# Side-chain swaps in a nanobody against a nucleoside 2-deoxyribosyltransferase

An exposed, largely polar protein surface poses a difficult chemical problem. Its charged groups are already well solvated, so a binder must replace the water it displaces while covering what nonpolar area it can. The site considered here, on a nucleoside 2-deoxyribosyltransferase from Bacillota, mixes acidic, basic and hydrophobic residues across helices, loops and strands. The binder is a 118-residue nanobody. All structures and binding outcomes below are computed rather than measured.

Target sequence: MKGYLASHFFNEGMFLWTENLAKIIRDETGLDLYVPQENGEINDKKNNDDIITDIKISQADTAKLKESNILIACLDGLTIDDGVAAEIMAHGVMREFEMEHGIDFPRLIIGIITDMRYLGTGENKLYRNLMVVGKVKEHGHLLVGYPKDPAYLKELVKIINDFIKENN

Starting nanobody: QVQLVESGGGLVQPGGSLRLSCVASGFTISDYYMNWFRQAPGKEREFVAGVSPGGISTYYADSVKGRFTVSRDDAKNTVYLQMNSLKPEDTGVYYCKRMGKIGVKSLWGQGTQVTVSS

Predicted structure:
Amino acid sequence: MKGYLASHFFNEGMFLWTENLAKIIRDETGLDLYVPQENGEINDKKNNDDIITDIKISQADTAKLKESNILIACLDGLTIDDGVAAEIMAHGVMREFEMEHGIDFPRLIIGIITDMRYLGTGENKLYRNLMVVGKVKEHGHLLVGYPKDPAYLKELVKIINDFIKENN
Amino acid sequence: QVQLVESGGGLVQPGGSLRLSCVASGFTISDYYMNWFRQAPGKEREFVAGVSPGGISTYYADSVKGRFTVSRDDAKNTVYLQMNSLKPEDTGVYYCKRMGKIGVKSLWGQGTQVTVSS
């Protein structure tokens, strides 16, 4: 089975978190994982021309997304990253289109929120866009993590392994 | 026991009509995409029609558009296929399929024979 790890990696914290998450998924599941930040052909800023890079990035990532059974998406940030939101919606709509036409291609979306403000303090909680979260829940699971608590990572691995086993 | 049972097949002349039913038991169809497939002898199953949860959207193979109508009655736990203007090439075994979702595999019915012959 193939996976796609949707995360923004435009700061050091998210880049390192994404690297670690990719390692855990690869080490503890049989998932063939595509991680956009690892794509040297797209991310080689020394050799890329600015004029055609956005189309090439979109085409490369979209092709990988289309063939992916499992989308793992990070929903952290003040707002959800535009690319991550677009990938969630595209993957969800592809599954809907496939089901509408009787195509039996297993798809799953796993959203991850680790922002401590999401659960809040008392009644104060971090809002997440309803359309994006709704699409995740419609086609999968929403995992809520907390810093230094690895429980959500164990649950992620379990969900992936169960899905692979269920769809052999 | 979870199952889908198709009925309403039979022998009909070209230009005739049939209405197929697919009754589900052991689960409720309300949250599922429900599809019809058919299989001619020596061929693979092919998509015929589909209906989304709540009946919001319906979908048809090009070969049946304008002649076939898929519908659902979630209160009766039943999916229908109204087949009009039948042609000999519509002959085959018609299957109801419940599309899978998280934690639930797709499910096939046993099929009902439709024969369109002069």

Numbering is sequential along each chain and follows no antibody scheme. In the starting model, nanobody Tyr33, Asn35, Phe37, Phe47, Tyr59 and Met99 meet the target stretch from Met99 to Gly102. Nanobody Lys97 and Ser106 engage target Asp104, while nanobody Ile102 rests against target Leu108, His139 and Gly140. Every swap is made in the nanobody, and each step is compared with the running best, initially this design.

## Step 1: Y33W

The Y33W variant, modelled with the target, appears to be a far weaker binder. Tyr33, in CDR1, lies against target Met99 and Glu100, whereas the tryptophan variant has no reliable placement. The larger ring may be hard to accommodate, and the swap is dropped.

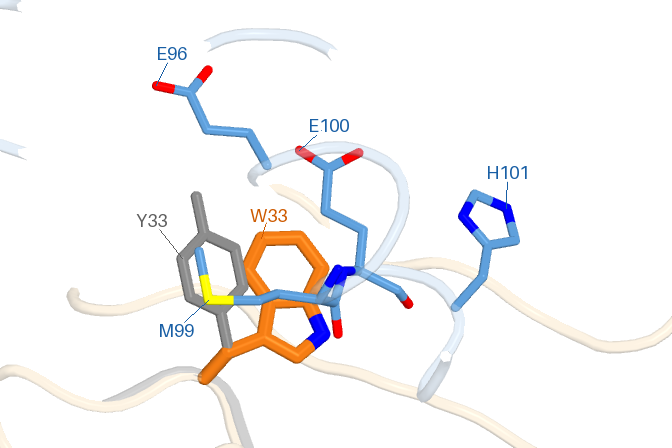
Y33W overlaid on the earlier pose near target Glu96, Met99, Glu100 and His101, with the old side chain gray, the new one orange and target residues blue. These views use one predicted model apiece and draw its polar contacts as dashes; the text goes by what most predictions agree on, which may be fewer bonds.

## Step 2: N35H/I102A

For N35H/I102A, the computed verdict is strongly destabilizing for binding. Asn35, in CDR1, hydrogen-bonds to the backbone of target Met99, and Ile102, in CDR3, covers the patch around target Leu108. With both replaced, no dependable complex emerges. Their effects cannot be separated, and neither swap is kept.

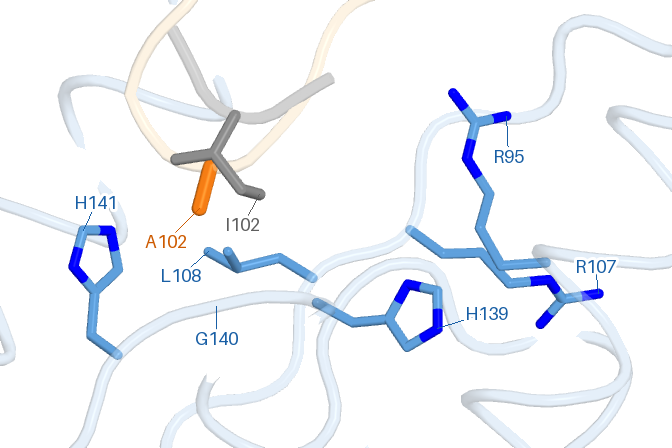
I102A near target Arg107, Leu108, His139 and Gly140.

## Step 3: S106A

If we introduce S106A, we can expect much looser binding. Alanine lacks the hydroxyl through which this CDR3 serine hydrogen-bonds to target Asp104, and the binding pose becomes uncertain. The bond may matter in the starting arrangement, so serine stays.

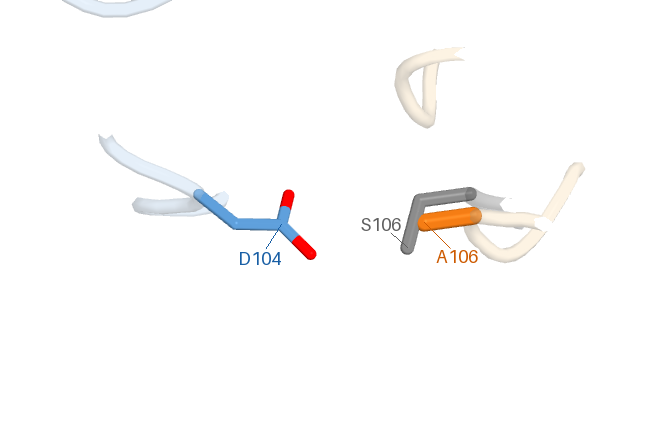
S106A beside target Asp104.

## Step 4: Y33Q/Y59G

The predicted effect of Y33Q/Y59G on affinity is severely detrimental. Both tyrosines touch target Glu100, and Tyr59, in CDR2, also hydrogen-bonds to it and leans on target His101. Removing two rings at once plausibly leaves too little covering this helix. The variant cannot be placed with confidence and is discarded.

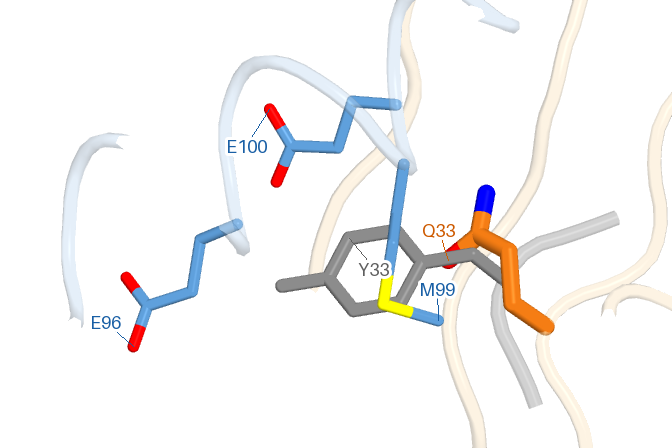
Y33Q near target Glu96, Met99 and Glu100.

## Step 5: K97D/I102A

With K97D/I102A, predicted binding deteriorates sharply, and no credible pose remains. Lys97, in CDR3, forms a salt bridge with target Asp104, which an aspartate would be expected to repel. Because Ile102 is shortened too, charge reversal cannot take the blame alone. The starting design remains the running best.

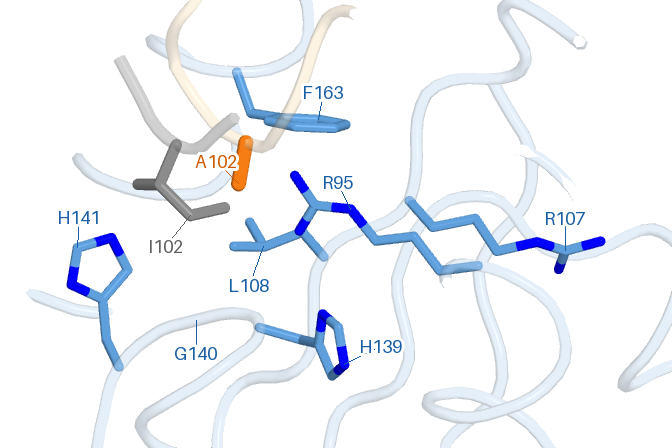
I102A overlaid on the earlier pose near target Arg107, Leu108, His139 and Gly140.

## Step 6: Y59M

In the modelled complex, Y59M is seemingly a stronger binder. Methionine preserves the packing against target Glu100 and His101 but gives up the tyrosine's hydrogen bond. Nanobody Ser57 now bonds to Glu100 instead, while Ile102 loses touch with target Gly140. A slimmer residue may let CDR2 settle more comfortably against the helix. This variant becomes the running best.

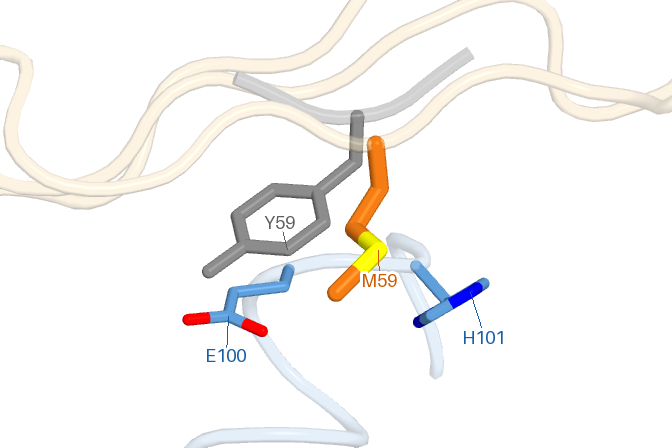
Y59M beside target Glu100 and His101.

## Step 7: Y33K/S52A/M99A

The three swaps Y33K/S52A/M99A are predicted to destabilize binding greatly. Ser52, in CDR2, only grazes target Glu100, but Tyr33 and the CDR3 residue Met99 both pack against the target's own Met99. Changing both may leave that methionine poorly covered, although the lack of a trustworthy pose leaves this open. None is adopted.

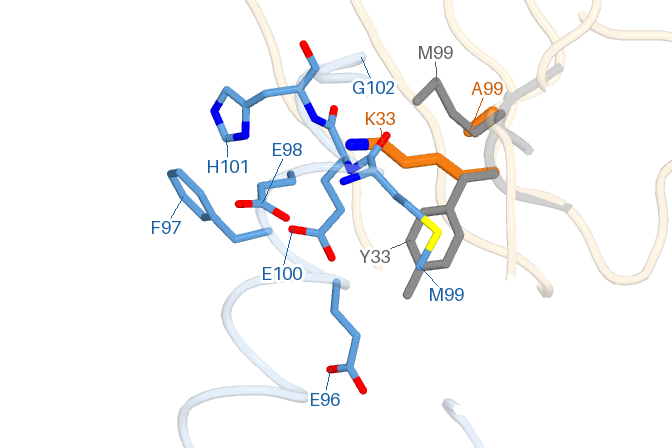
Y33K and M99A overlaid on the earlier pose along target Glu96 to Gly102.

## Step 8: Y33T

Introducing Y33T gives far looser predicted binding. Threonine retains a hydroxyl but holds it close to the backbone on a branched side chain. It evidently does not substitute for tyrosine against target Met99 and Glu100, since the pose is no longer well defined. Tyr33 stays.

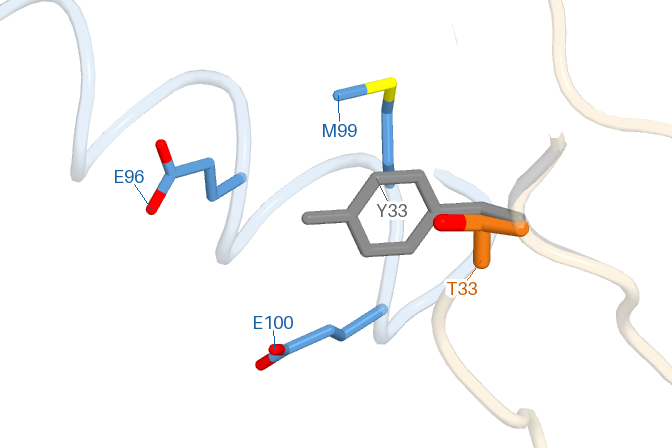
Y33T overlaid on the earlier pose near target Glu96, Met99 and Glu100.

## Step 9: S57K/I102G

The expected effect of S57K/I102G on affinity is beneficial. Lys57 replaces the serine's hydrogen bond to target Glu100 with a salt bridge and packing, a natural match for an exposed carboxylate. Nanobody Gly102 gives up the isoleucine's packing on target Leu108 and only skims that region.

Elsewhere, Tyr33 gains a hydrogen bond to target Glu100, and nanobody Lys101 reaches target Met99. Phe47 loses contact with target Glu100, Met59 with target His101, and Lys97 no longer bonds to the backbone of target Gly102. The new charge pair is an appealing explanation, but added loop flexibility could also contribute. Both swaps are carried forward.

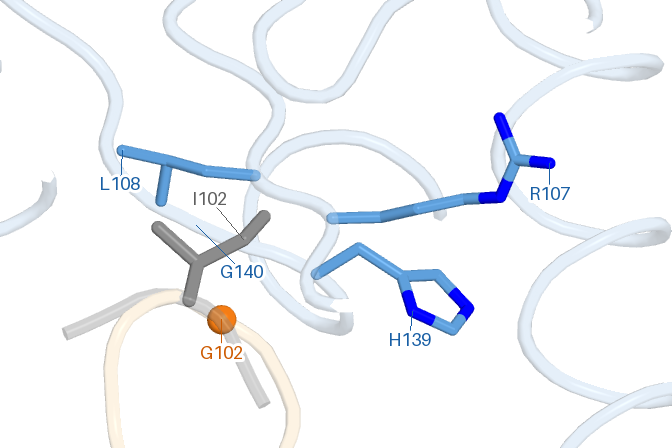
I102G near target Arg107, Leu108, His139 and Gly140, with the old binder overlaid on the new pose.

## Step 10: Y33I/N35S/G103N

Under Y33I/N35S/G103N, computed binding falls off steeply, leaving no convincing complex. Isoleucine cannot make Tyr33's hydrogen bond to target Glu100, and serine may be too short to reach the target Met99 backbone as Asn35 does. The third swap adds bulk where CDR3 Gly103 brushes target Arg107, Leu108 and Phe163. Any could contribute, and all are dropped.

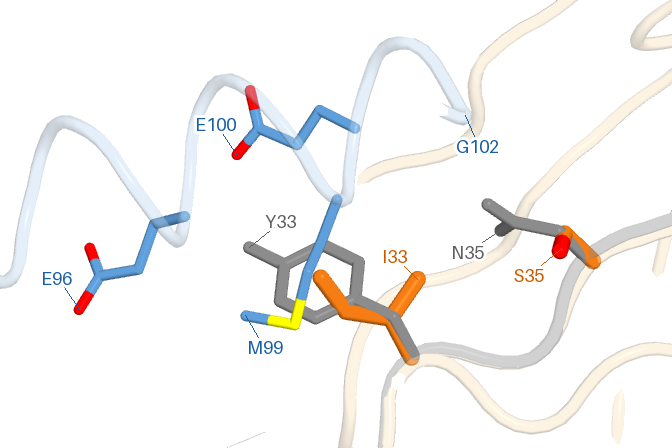
Y33I and N35S overlaid on the earlier pose near target Glu96, Met99, Glu100 and Gly102.

## Step 11: M99A

Modelled on its own, M99A appears to be a weaker binder. Alanine still touches target Met99 but no longer reaches target Gly102, and Tyr33 loses its hydrogen bond to target Glu100. Met59 regains target His101 and Lys97 regains the target Gly102 backbone, apparently without making up the difference. Methionine is retained at this step.

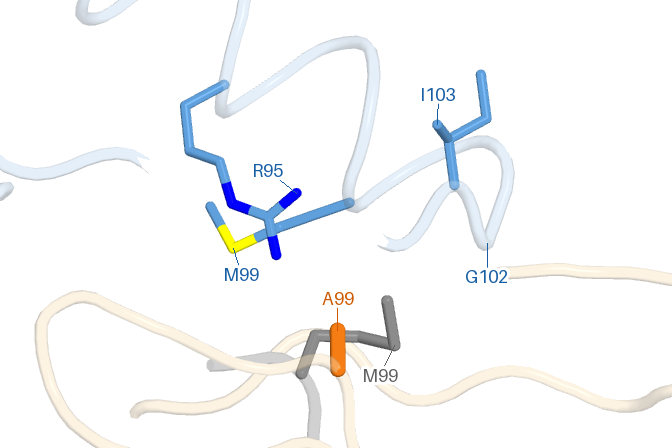
M99A near target Arg95, Met99, Gly102 and Ile103.

## Step 12: M59T

For M59T, the modelled verdict is stabilizing for binding. Where methionine packs only against target Glu100, threonine also contacts target His101 and hydrogen-bonds to the Glu100 backbone. A short side chain with both a methyl and a hydroxyl seems well suited to the end of this helix. Tyr33 meanwhile trades its hydrogen bond to Glu100 for packing against target Glu96. Thr59 joins the running best.

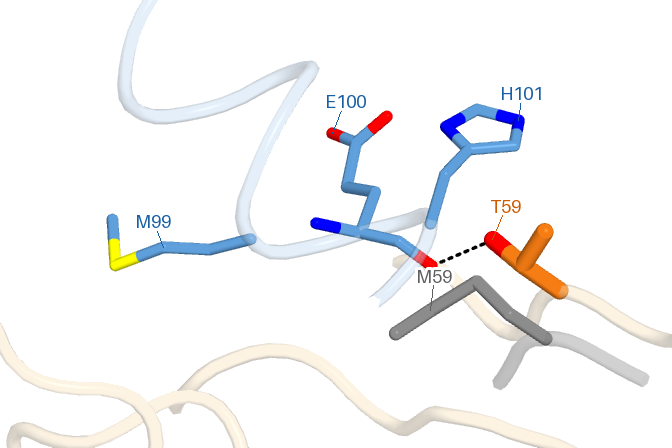
M59T beside target Met99, Glu100 and His101.

## Step 13: Y33I

If we introduce Y33I alone, the prediction is much looser binding. Tyrosine spans target Glu96, Met99 and Glu100, whereas isoleucine touches only Met99. Nanobody Lys105 also loses its hydrogen bond to the backbone of target Glu166. A branched, wholly nonpolar group may be a poor neighbour for two glutamates, and the swap is rejected.

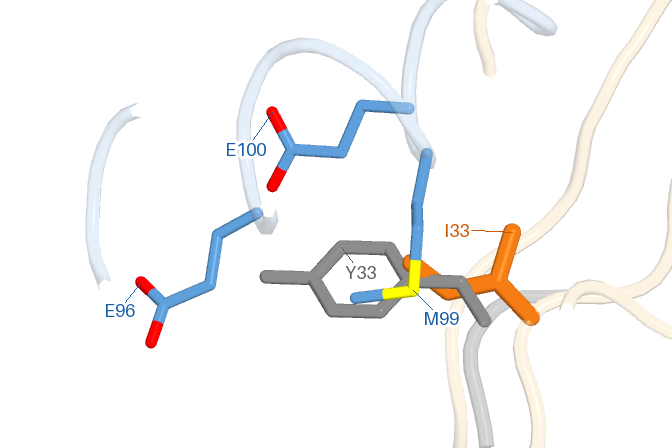
Y33I near target Glu96, Met99 and Glu100.

## Step 14: Y33S

The computed effect of Y33S on affinity is strongly detrimental. The tyrosine's contacts with target Glu96, Met99 and Glu100 give way to an unresolved pose. As with threonine, a hydroxyl on a short side chain appears insufficient, and the running best is unchanged.

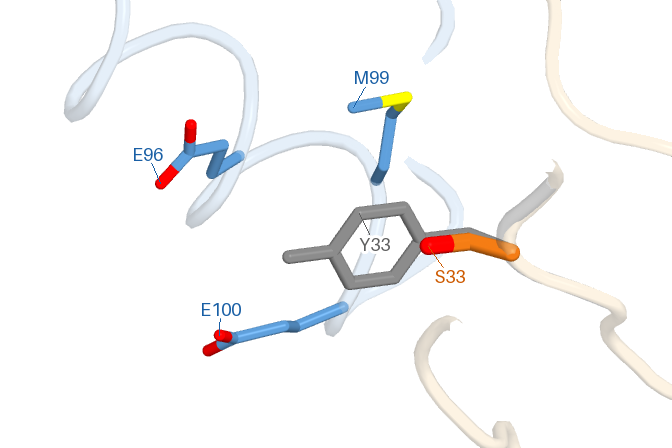
Y33S overlaid on the earlier pose near target Glu96, Met99 and Glu100.

## Step 15: M99G

With M99G, predicted binding deteriorates markedly. Glycine scarcely meets target Met99 and leaves target Gly102 altogether. Although Lys97 gains a bond to the target Gly102 backbone, Phe47, Thr59 and Lys101 lose packing on target Gly102, Glu100 and Met99, respectively. These scattered losses suggest that a side chain here helps seat the surrounding interface. Glycine is not adopted.

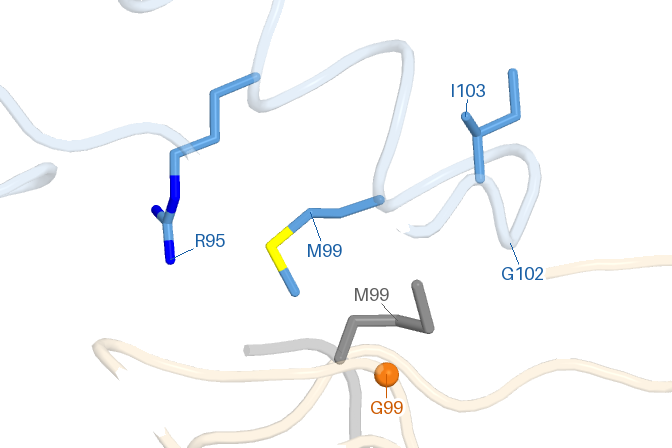
M99G near target Arg95, Met99, Gly102 and Ile103.

## Step 16: Y33N

The modelled Y33N variant is seemingly no different as a binder. Asparagine contacts only target Met99, giving up Glu96 and Glu100 just as isoleucine does, so the contacts do not explain why it is tolerated. Its flat, polar amide may suit these acidic surroundings, and a ring is evidently not obligatory. With no clear gain, Tyr33 stays.

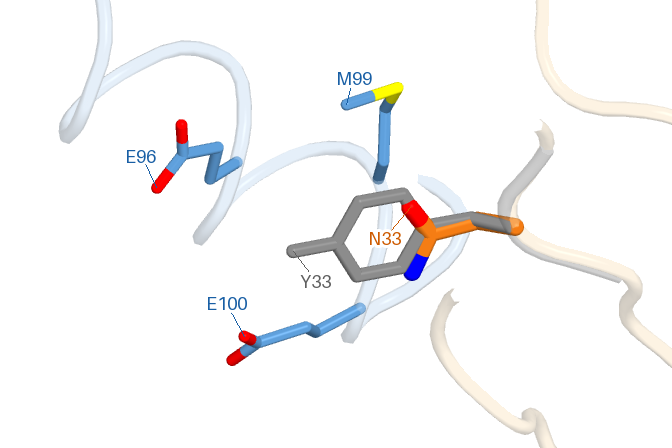
Y33N near target Glu96, Met99 and Glu100.

## Step 17: Y32D/M99A/G100D

Together, Y32D/M99A/G100D are predicted to stabilize binding. Asp100, in CDR3, keeps the glycine's backbone hydrogen bond to target Arg95 and adds a salt bridge to it, though it also sits near the like charge of target Asp104. Ala99 again touches target Met99 but not Gly102. Position 32, in CDR1, makes no persistent target contact before or after, and Ser106 loses its bond to target Asp104.

Since M99A alone is unfavorable in an earlier background, the new salt bridge is the likeliest source of the gain, although no variant isolates it. All three swaps are carried forward.

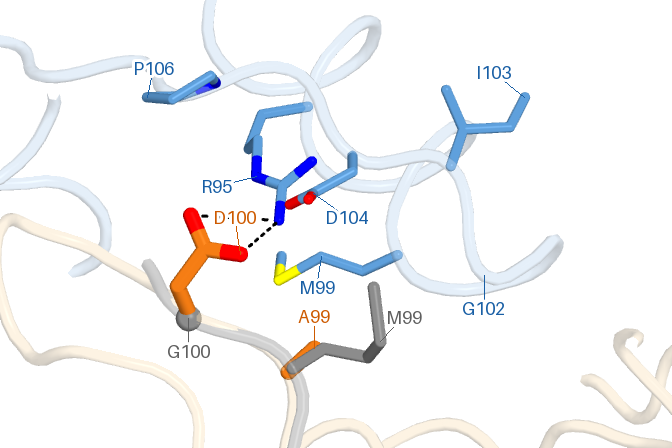
G100D and M99A near target Arg95, Met99, Gly102 and Asp104.

## Step 18: N35F

Introducing N35F leads to far looser predicted binding, with no secure pose. Phenylalanine cannot reproduce the asparagine's hydrogen bond to the backbone of target Met99, and its ring may crowd the site. This single swap supports the importance of Asn35, which is retained.

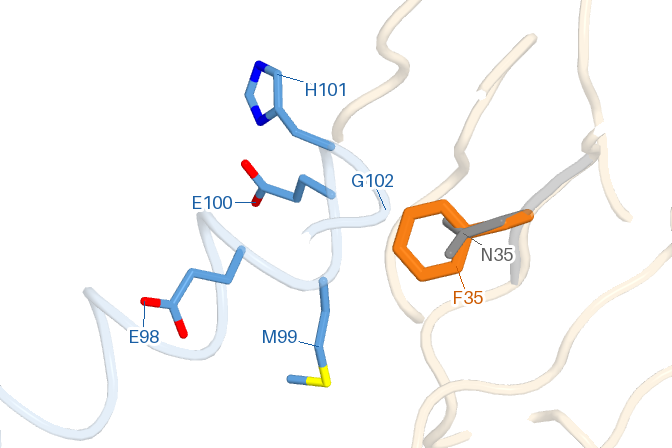
N35F overlaid on the earlier pose along target Glu98 to Gly102.

## The resulting design and what the target asks of a binder

The best design overall comes from step 17 and differs from the start by Y32D/S57K/Y59T/M99A/G100D/I102G. Its interface is confidently modelled, and its predicted binding is far better than that of the starting nanobody.

Final nanobody: QVQLVESGGGLVQPGGSLRLSCVASGFTISDDYMNWFRQAPGKEREFVAGVSPGGIKTTYADSVKGRFTVSRDDAKNTVYLQMNSLKPEDTGVYYCKRADKGGVKSLWGQGTQVTVSS

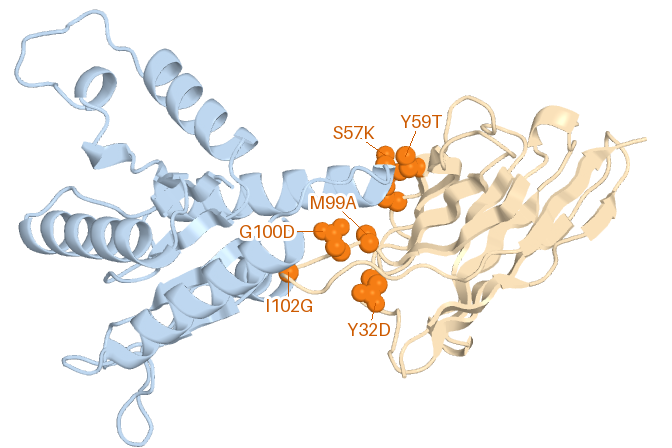
The whole final complex, with the target pale blue, the binder pale orange and side chains that differ from the start shown as orange spheres.

The predictions favor a binder centred on the target stretch from Arg95 to Gly102. At its core, nanobody Tyr33 covers target Glu96, Met99 and Glu100, with asparagine the only replacement found to match it. Nanobody Asn35 supplies a compact amide to the target Met99 backbone, and the small, polar Thr59 bonds to the target Glu100 backbone. Framework Phe37 and Phe47 provide aromatic packing around target Gly102, although neither is varied here.

Around this core, the models favor complementary charge, with nanobody Asp100 facing target Arg95 and Lys57 beside target Glu100. Both arrive with other swaps, and Lys57 shows only packing in the final model. In CDR3, Lys101 rests on target Met99 and Lys105 bonds to the target Glu166 backbone. Nanobody position 102 can do without a side chain, whereas position 99 appears to need one, with alanine favored only alongside Asp32 and Asp100.

The predictions argue against tryptophan, isoleucine, threonine or serine at nanobody position 33, a bulky ring at 35 and glycine at 99. They also counsel caution with an acid at 97 or the loss of the Ser106 hydroxyl, both near target Asp104, though the first is tested only in combination and the second only in the starting design.